The target was a HEAT repeat domain-containing protein from Bacteroidota.

Its sequence: MIHEIRKQLIDLARSKTTWSYSQLNNQLQLNLNFDDPSHRKLIGEWLGDISLHEYEKERPLLSALIIHKGKDKEQGDGFYKLCQDIYNKNWEDLKANKKFEIEKITECFAFWKDNDNYKKFKEDF

The starting nanobody, numbered sequentially along its chain: QLQLVESGGGLVQAGGSMRLSCAASRNTEGYPVGWHRQAPGKQRELVAKIVRTYLRYADSVKGRFTISRDNTKNTVYLQMNSLKVEDTAVYYCAAHELMELDAYWGQGTQVTVSS

Nothing was measured here; the structures and binding outcomes alike were computed predictions.

We began with T53R, in the binder's CDR2, and the model reported essentially unaltered binding. The threonine had made a backbone hydrogen bond to target E56, whereas the arginine simply rested against that residue. You might expect arginine and glutamate to form a salt bridge, but none appeared. The starting design remained our reference, meaning the best design so far, on which each new variant was built.

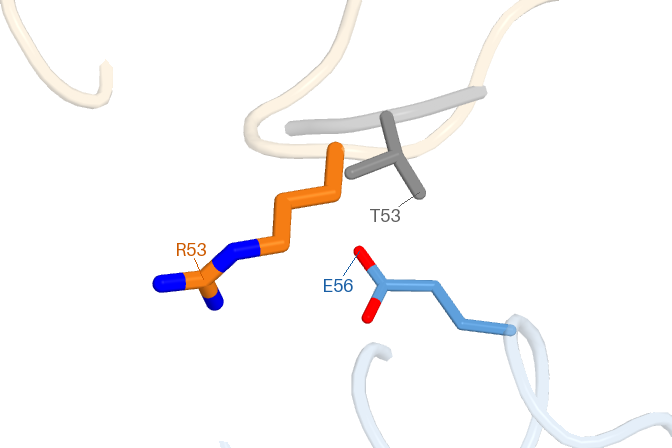
T53R beside target E56, with the old side chain in gray, the new one in orange and the target in blue. These views use one predicted model apiece and draw its polar contacts as dashes; the discussion ignores those that don't recur across predictions.

Were the binder to take on R52T, also in CDR2, the predicted result would be a loss of binding. The arginine had formed a salt bridge with target D49 and lain against target L52 and E56. With threonine, the model could not place the binder reliably. A short, neutral side chain presumably served this acidic patch less well, and we kept the arginine.

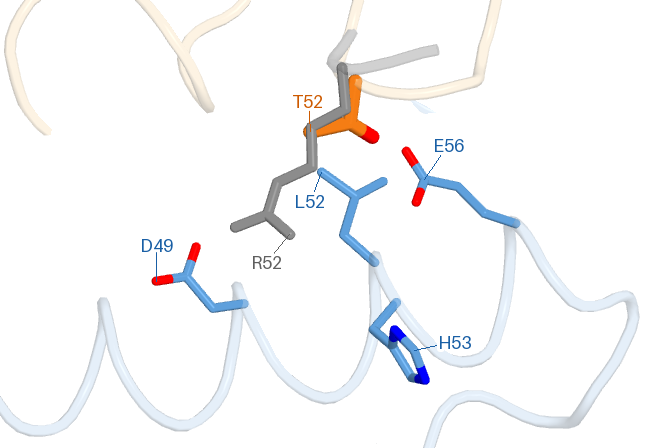
R52T, overlaid on the reference pose, with target D49, L52, H53 and E56.

With L98I, in CDR3, set against the reference, the advantage in predicted binding went to the reference. The leucine had touched the hydrophobic target residues L52 and L82. Isoleucine is the same size but branches closer to the backbone. The variant had no dependable binding geometry, so its contacts could not tell us why that mattered here.

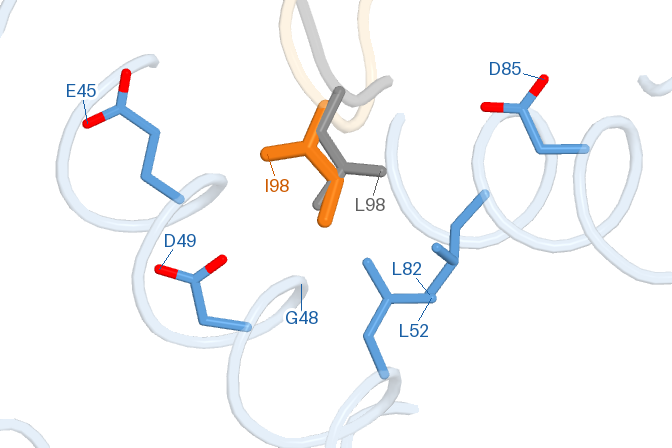
L98I among target E45, G48, D49, L52, L82 and D85.

For Y54I, in CDR2, the model returned greatly improved binding. Both side chains leaned on target Y55, and the differences appeared around them. Binder K49 gained a hydrogen bond to the backbone of target Q84, binder R52 a salt bridge with target E56, and binder R56 a hydrogen bond to target Y55. Perhaps replacing the bulky ring let the loop settle more snugly. This variant became the reference.

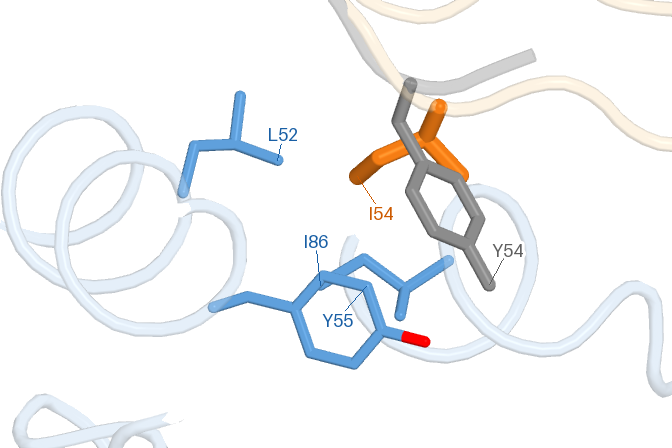
Y54I with target L52, Y55 and I86.

If the binder then took on V51Y, in CDR2, a large loss of binding would be expected. The valine had sat against target L52 and D85, and with tyrosine the model found no convincing way to dock. A plausible reading was that a large ring did not fit the space a valine had occupied. The substitution was dropped.

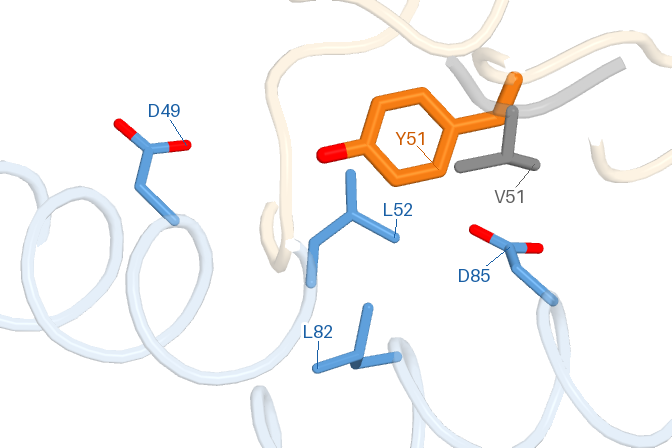
V51Y near target D49, L52, L82 and D85.

The next step compared the CDR3 pair E97M and L98I with the reference, and predicted binding strongly favored the reference. Binder E97 had made a salt bridge with target K41, despite lying near the like-charged target E45, while binder L98 had touched target G48 and L52. The variant's placement was uncertain. Methionine could not have kept the salt bridge, but E97M was never tested alone, so its share of the loss was unknown.

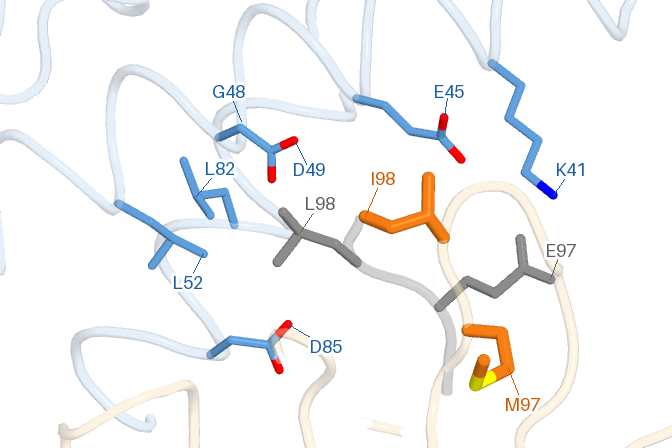
E97M and L98I, overlaid on the reference pose, near target K41, E45, G48, L52 and L82.

The model's output for I54V together with L98I was severely impaired binding. The valine still met target Y55, and binder I98 touched target E45, L52 and L82, where leucine had met G48 and L52. Binder K49 lost its hydrogen bond to the backbone of target Q84. These modest shifts did not readily explain so large a drop, and neither substitution was kept.

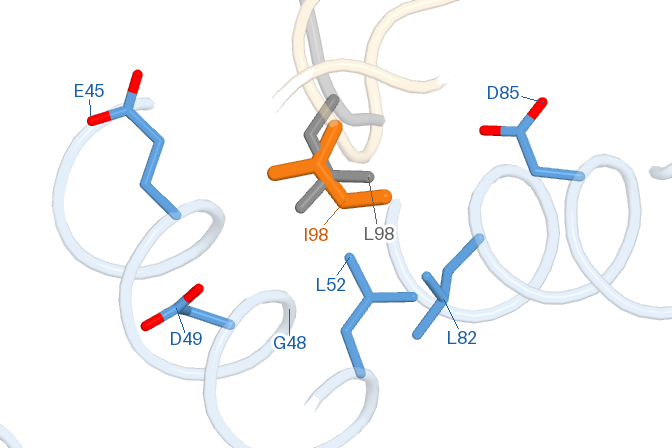
L98I in the I54V and L98I variant, with target E45, G48, L52 and L82.

Were R52H and L98W introduced together, the forecast would be a large loss of binding. In the reference, binder R52 had paired with target E56 and touched L52, and binder L98 had lain against target G48 and L52. No trustworthy complex emerged for the variant. Histidine is shorter than arginine and mostly uncharged, and tryptophan is much bulkier than leucine, so either could have contributed. The reference stood.

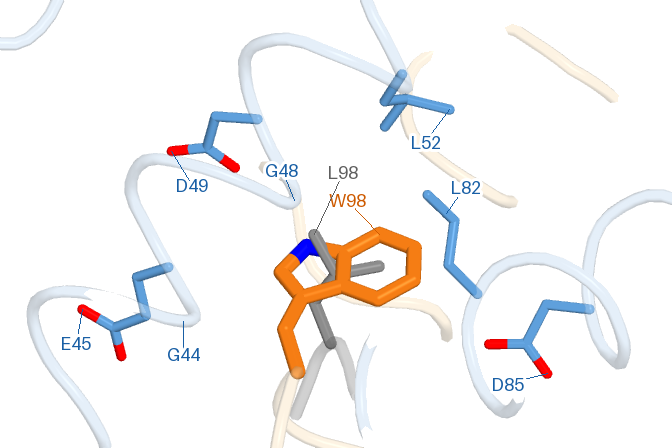
L98W in the R52H and L98W variant, with target G44, G48, L52 and L82.

Between R52G and the reference, computed binding favored the reference by a wide margin. Glycine removed the side chain that had covered target L52 and formed the salt bridge with target E56, and the binder's position became uncertain. Losing those contacts was the likely cause, perhaps compounded by a more flexible loop.

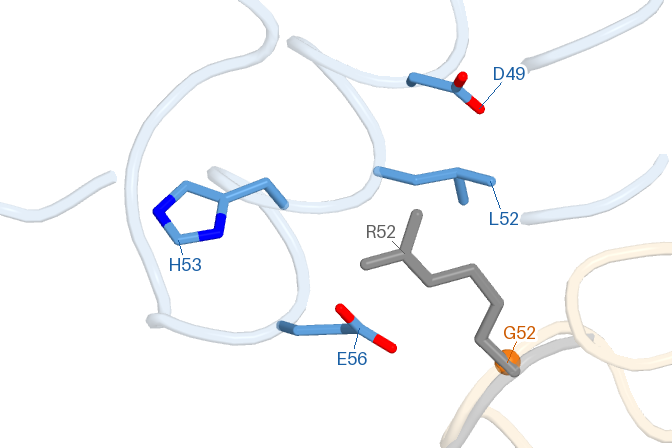
R52G, overlaid on the reference pose, with target D49, L52, H53 and E56.

For R56Y in CDR2 combined with L98I in CDR3, the model indicated improved binding. The tyrosine stayed against target N88 but gave up the arginine's hydrogen bonds to target Y55 and the I86 backbone. The isoleucine kept target L52 and exchanged G48 for L82 and D85. Binder K49 traded its bond to the target Q84 backbone and its salt bridge with D85 for a hydrogen bond to N88, while binder I54 reached target E56 and binder M99 reached target K81.

Both substitutions entered the reference. Every earlier variant carrying L98I had fared worse, so it was tempting to credit R56Y, but without that substitution on its own, the gain belonged to the pair.

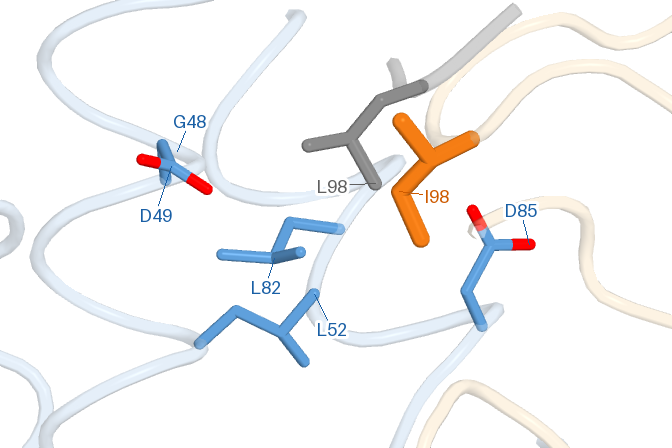
L98I in the R56Y and L98I variant, with target G48, D49, L52, L82 and D85.

Were this binder to acquire V51K, the modelled result would be a steep loss of binding. The valine had been touching target L52, and the lysine variant could not be positioned with any certainty. As with tyrosine earlier, a larger, more polar side chain seemed ill suited to this hydrophobic contact. Valine stayed.

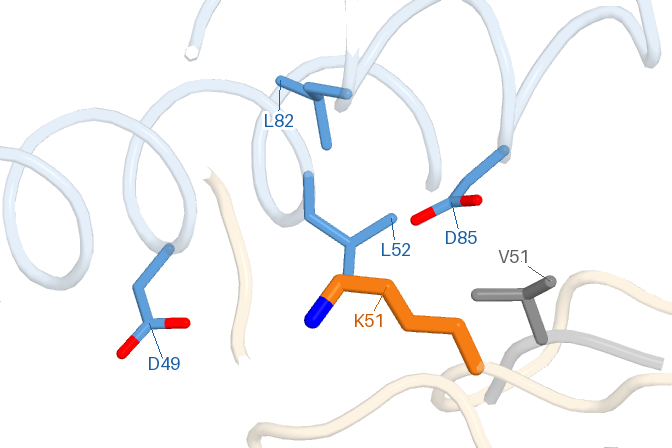
V51K near target D49, L52, L82 and D85.

When P32V, in CDR1, was weighed against the reference, the advantage in predicted binding went to the variant. Proline and valine both rested against target D85, and binder I98 lost touch with target L82 and D85, so the contacts did not explain the gain. Freeing the backbone from proline's ring might have helped. We carried P32V forward into the reference.

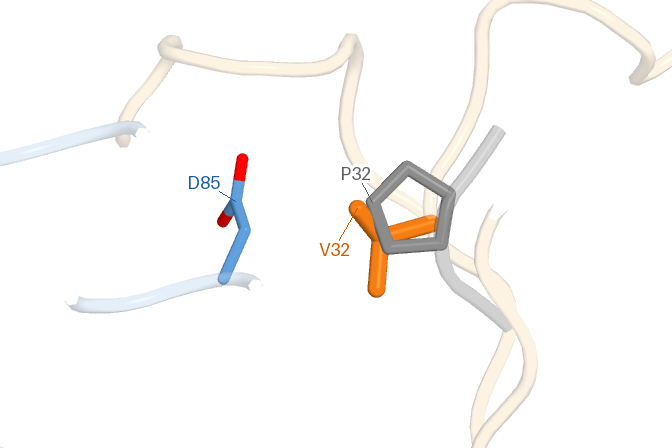
P32V beside target D85.

The prediction for R52Y with Y56E was badly impaired binding. Binder Y52 still touched target L52 and E56, but offered a hydrogen bond to D49 in place of the arginine's salt bridges with D49 and E56. At binder position 56, glutamate lost the tyrosine's contact with target N88 and found no lasting partner. Binder T53 also stopped leaning on target E56. Either substitution could have done the damage, and both were set aside.

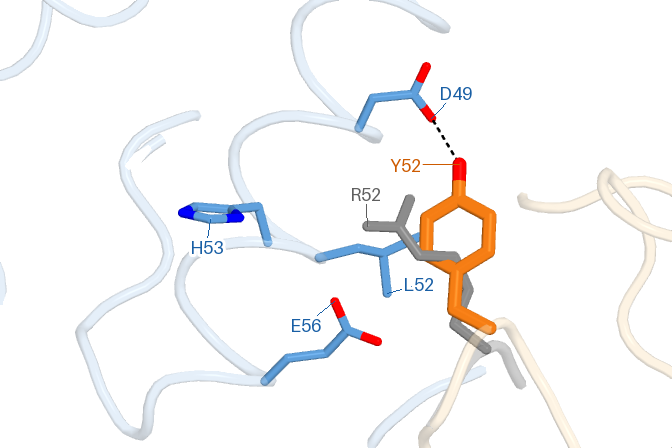
R52Y in the R52Y and Y56E variant, with target D49, L52, H53 and E56.

If the binder adopted K49H, in CDR2, we would expect about the same binding. The lysine had made hydrogen bonds to target N88 and the backbone of target D85. Histidine kept the backbone bond and nestled against D85, while target N88 picked up a hydrogen bond from binder Y56 and a contact with binder L46. These exchanges apparently balanced out, and the reference kept its lysine.

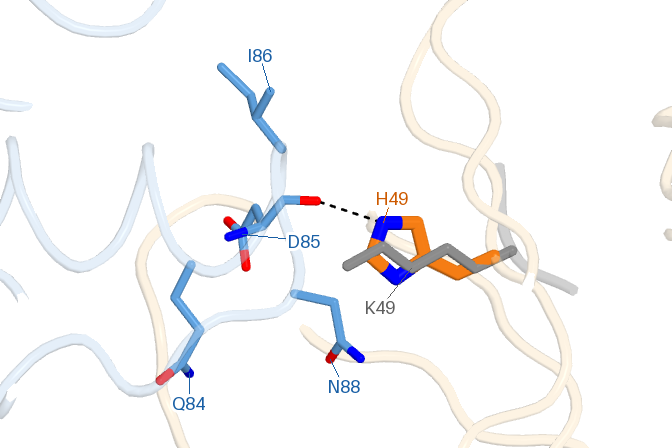
K49H with target Q84, D85, I86 and N88.

R52M versus the reference came out in the reference's favor for predicted binding. Methionine preserved the contacts with target L52 and E56 but could not form the salt bridges with D49 and E56. A new hydrogen bond from binder Y56 to target N88 evidently did not make up the difference. This step suggested that the arginine's charge mattered beyond its long, flexible shape.

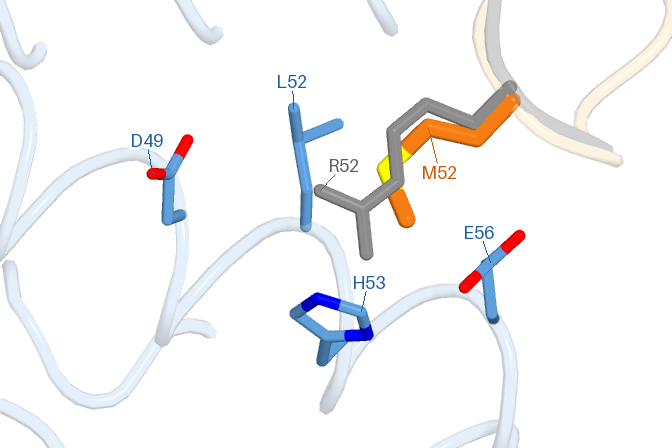
R52M with target D49, L52, H53 and E56.

For R52P, the model gave much weaker binding. Of the arginine's contacts, proline retained only target L52. Neighboring binder T53 lost its hold on target E56, backbone hydrogen bond included, and binder M99 left target G78. New contacts from binder V51 to target D85, and from binder I98 to target L82 and D85, did not compensate. Proline probably disturbed the loop as well as removing the charge, and it was not kept.

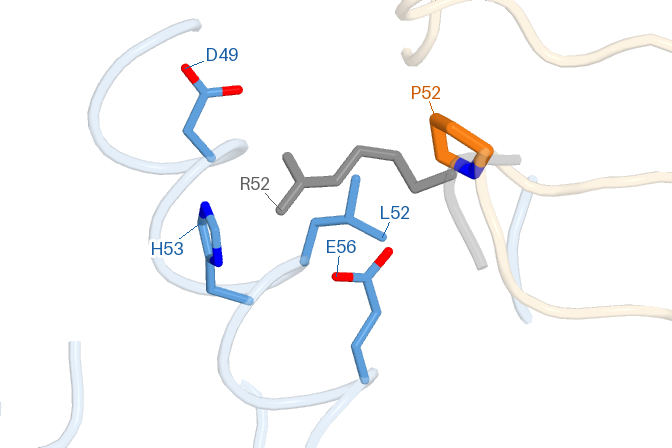
R52P with target D49, L52, H53 and E56.

The best design overall therefore carried P32V, Y54I, R56Y and L98I. Its predicted binding was far better than that of the start, and its interface was modelled with confidence.

Its sequence: QLQLVESGGGLVQAGGSMRLSCAASRNTEGYVVGWHRQAPGKQRELVAKIVRTILYYADSVKGRFTISRDNTKNTVYLQMNSLKVEDTAVYYCAAHEIMELDAYWGQGTQVTVSS

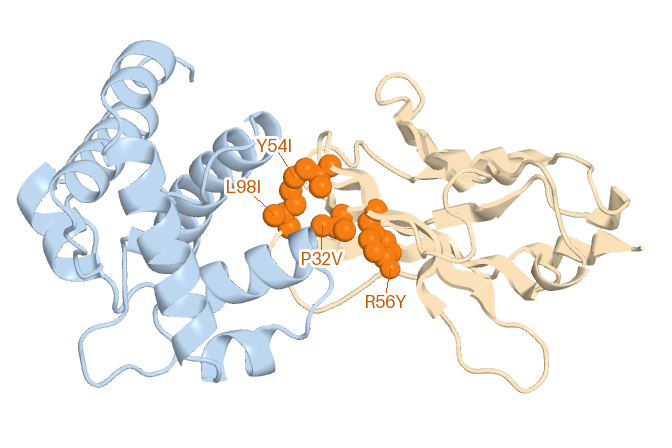
The whole final complex, with the target in pale blue, the binder in pale orange and the side chains that differ from the start as orange spheres.

So what did this target want from a binder? The predictions most consistently favored arginine at binder position 52, long enough to lie across target L52 and charged to pair with target D49 and E56. Around it they favored a small hydrophobic valine at 51 and isoleucine at 54, against target Y55, where it did far better than tyrosine. Valine was preferred to proline at binder position 32, beside target D85. Binder Y56 and I98, against target N88 and L52 respectively, were favored as a pair, while binder positions 49 and 53 each tolerated the alternative tried.

CDR3 carried the rest of the modelled interface. Binder E97 and E100 paired with target K41, and binder H96 hydrogen-bonded to target D85. The hydrophobic binder M99 covered target G48, G78, K81 and L82, and binder L101 met target K81 and W91. None of these was varied alone, so the case for them rested mainly on the structure.

The predictions argued against giving up the positive charge at binder position 52, putting a bulky or charged residue at 51, or assuming that leucine and isoleucine at 98 were interchangeable without checking the rest of the design.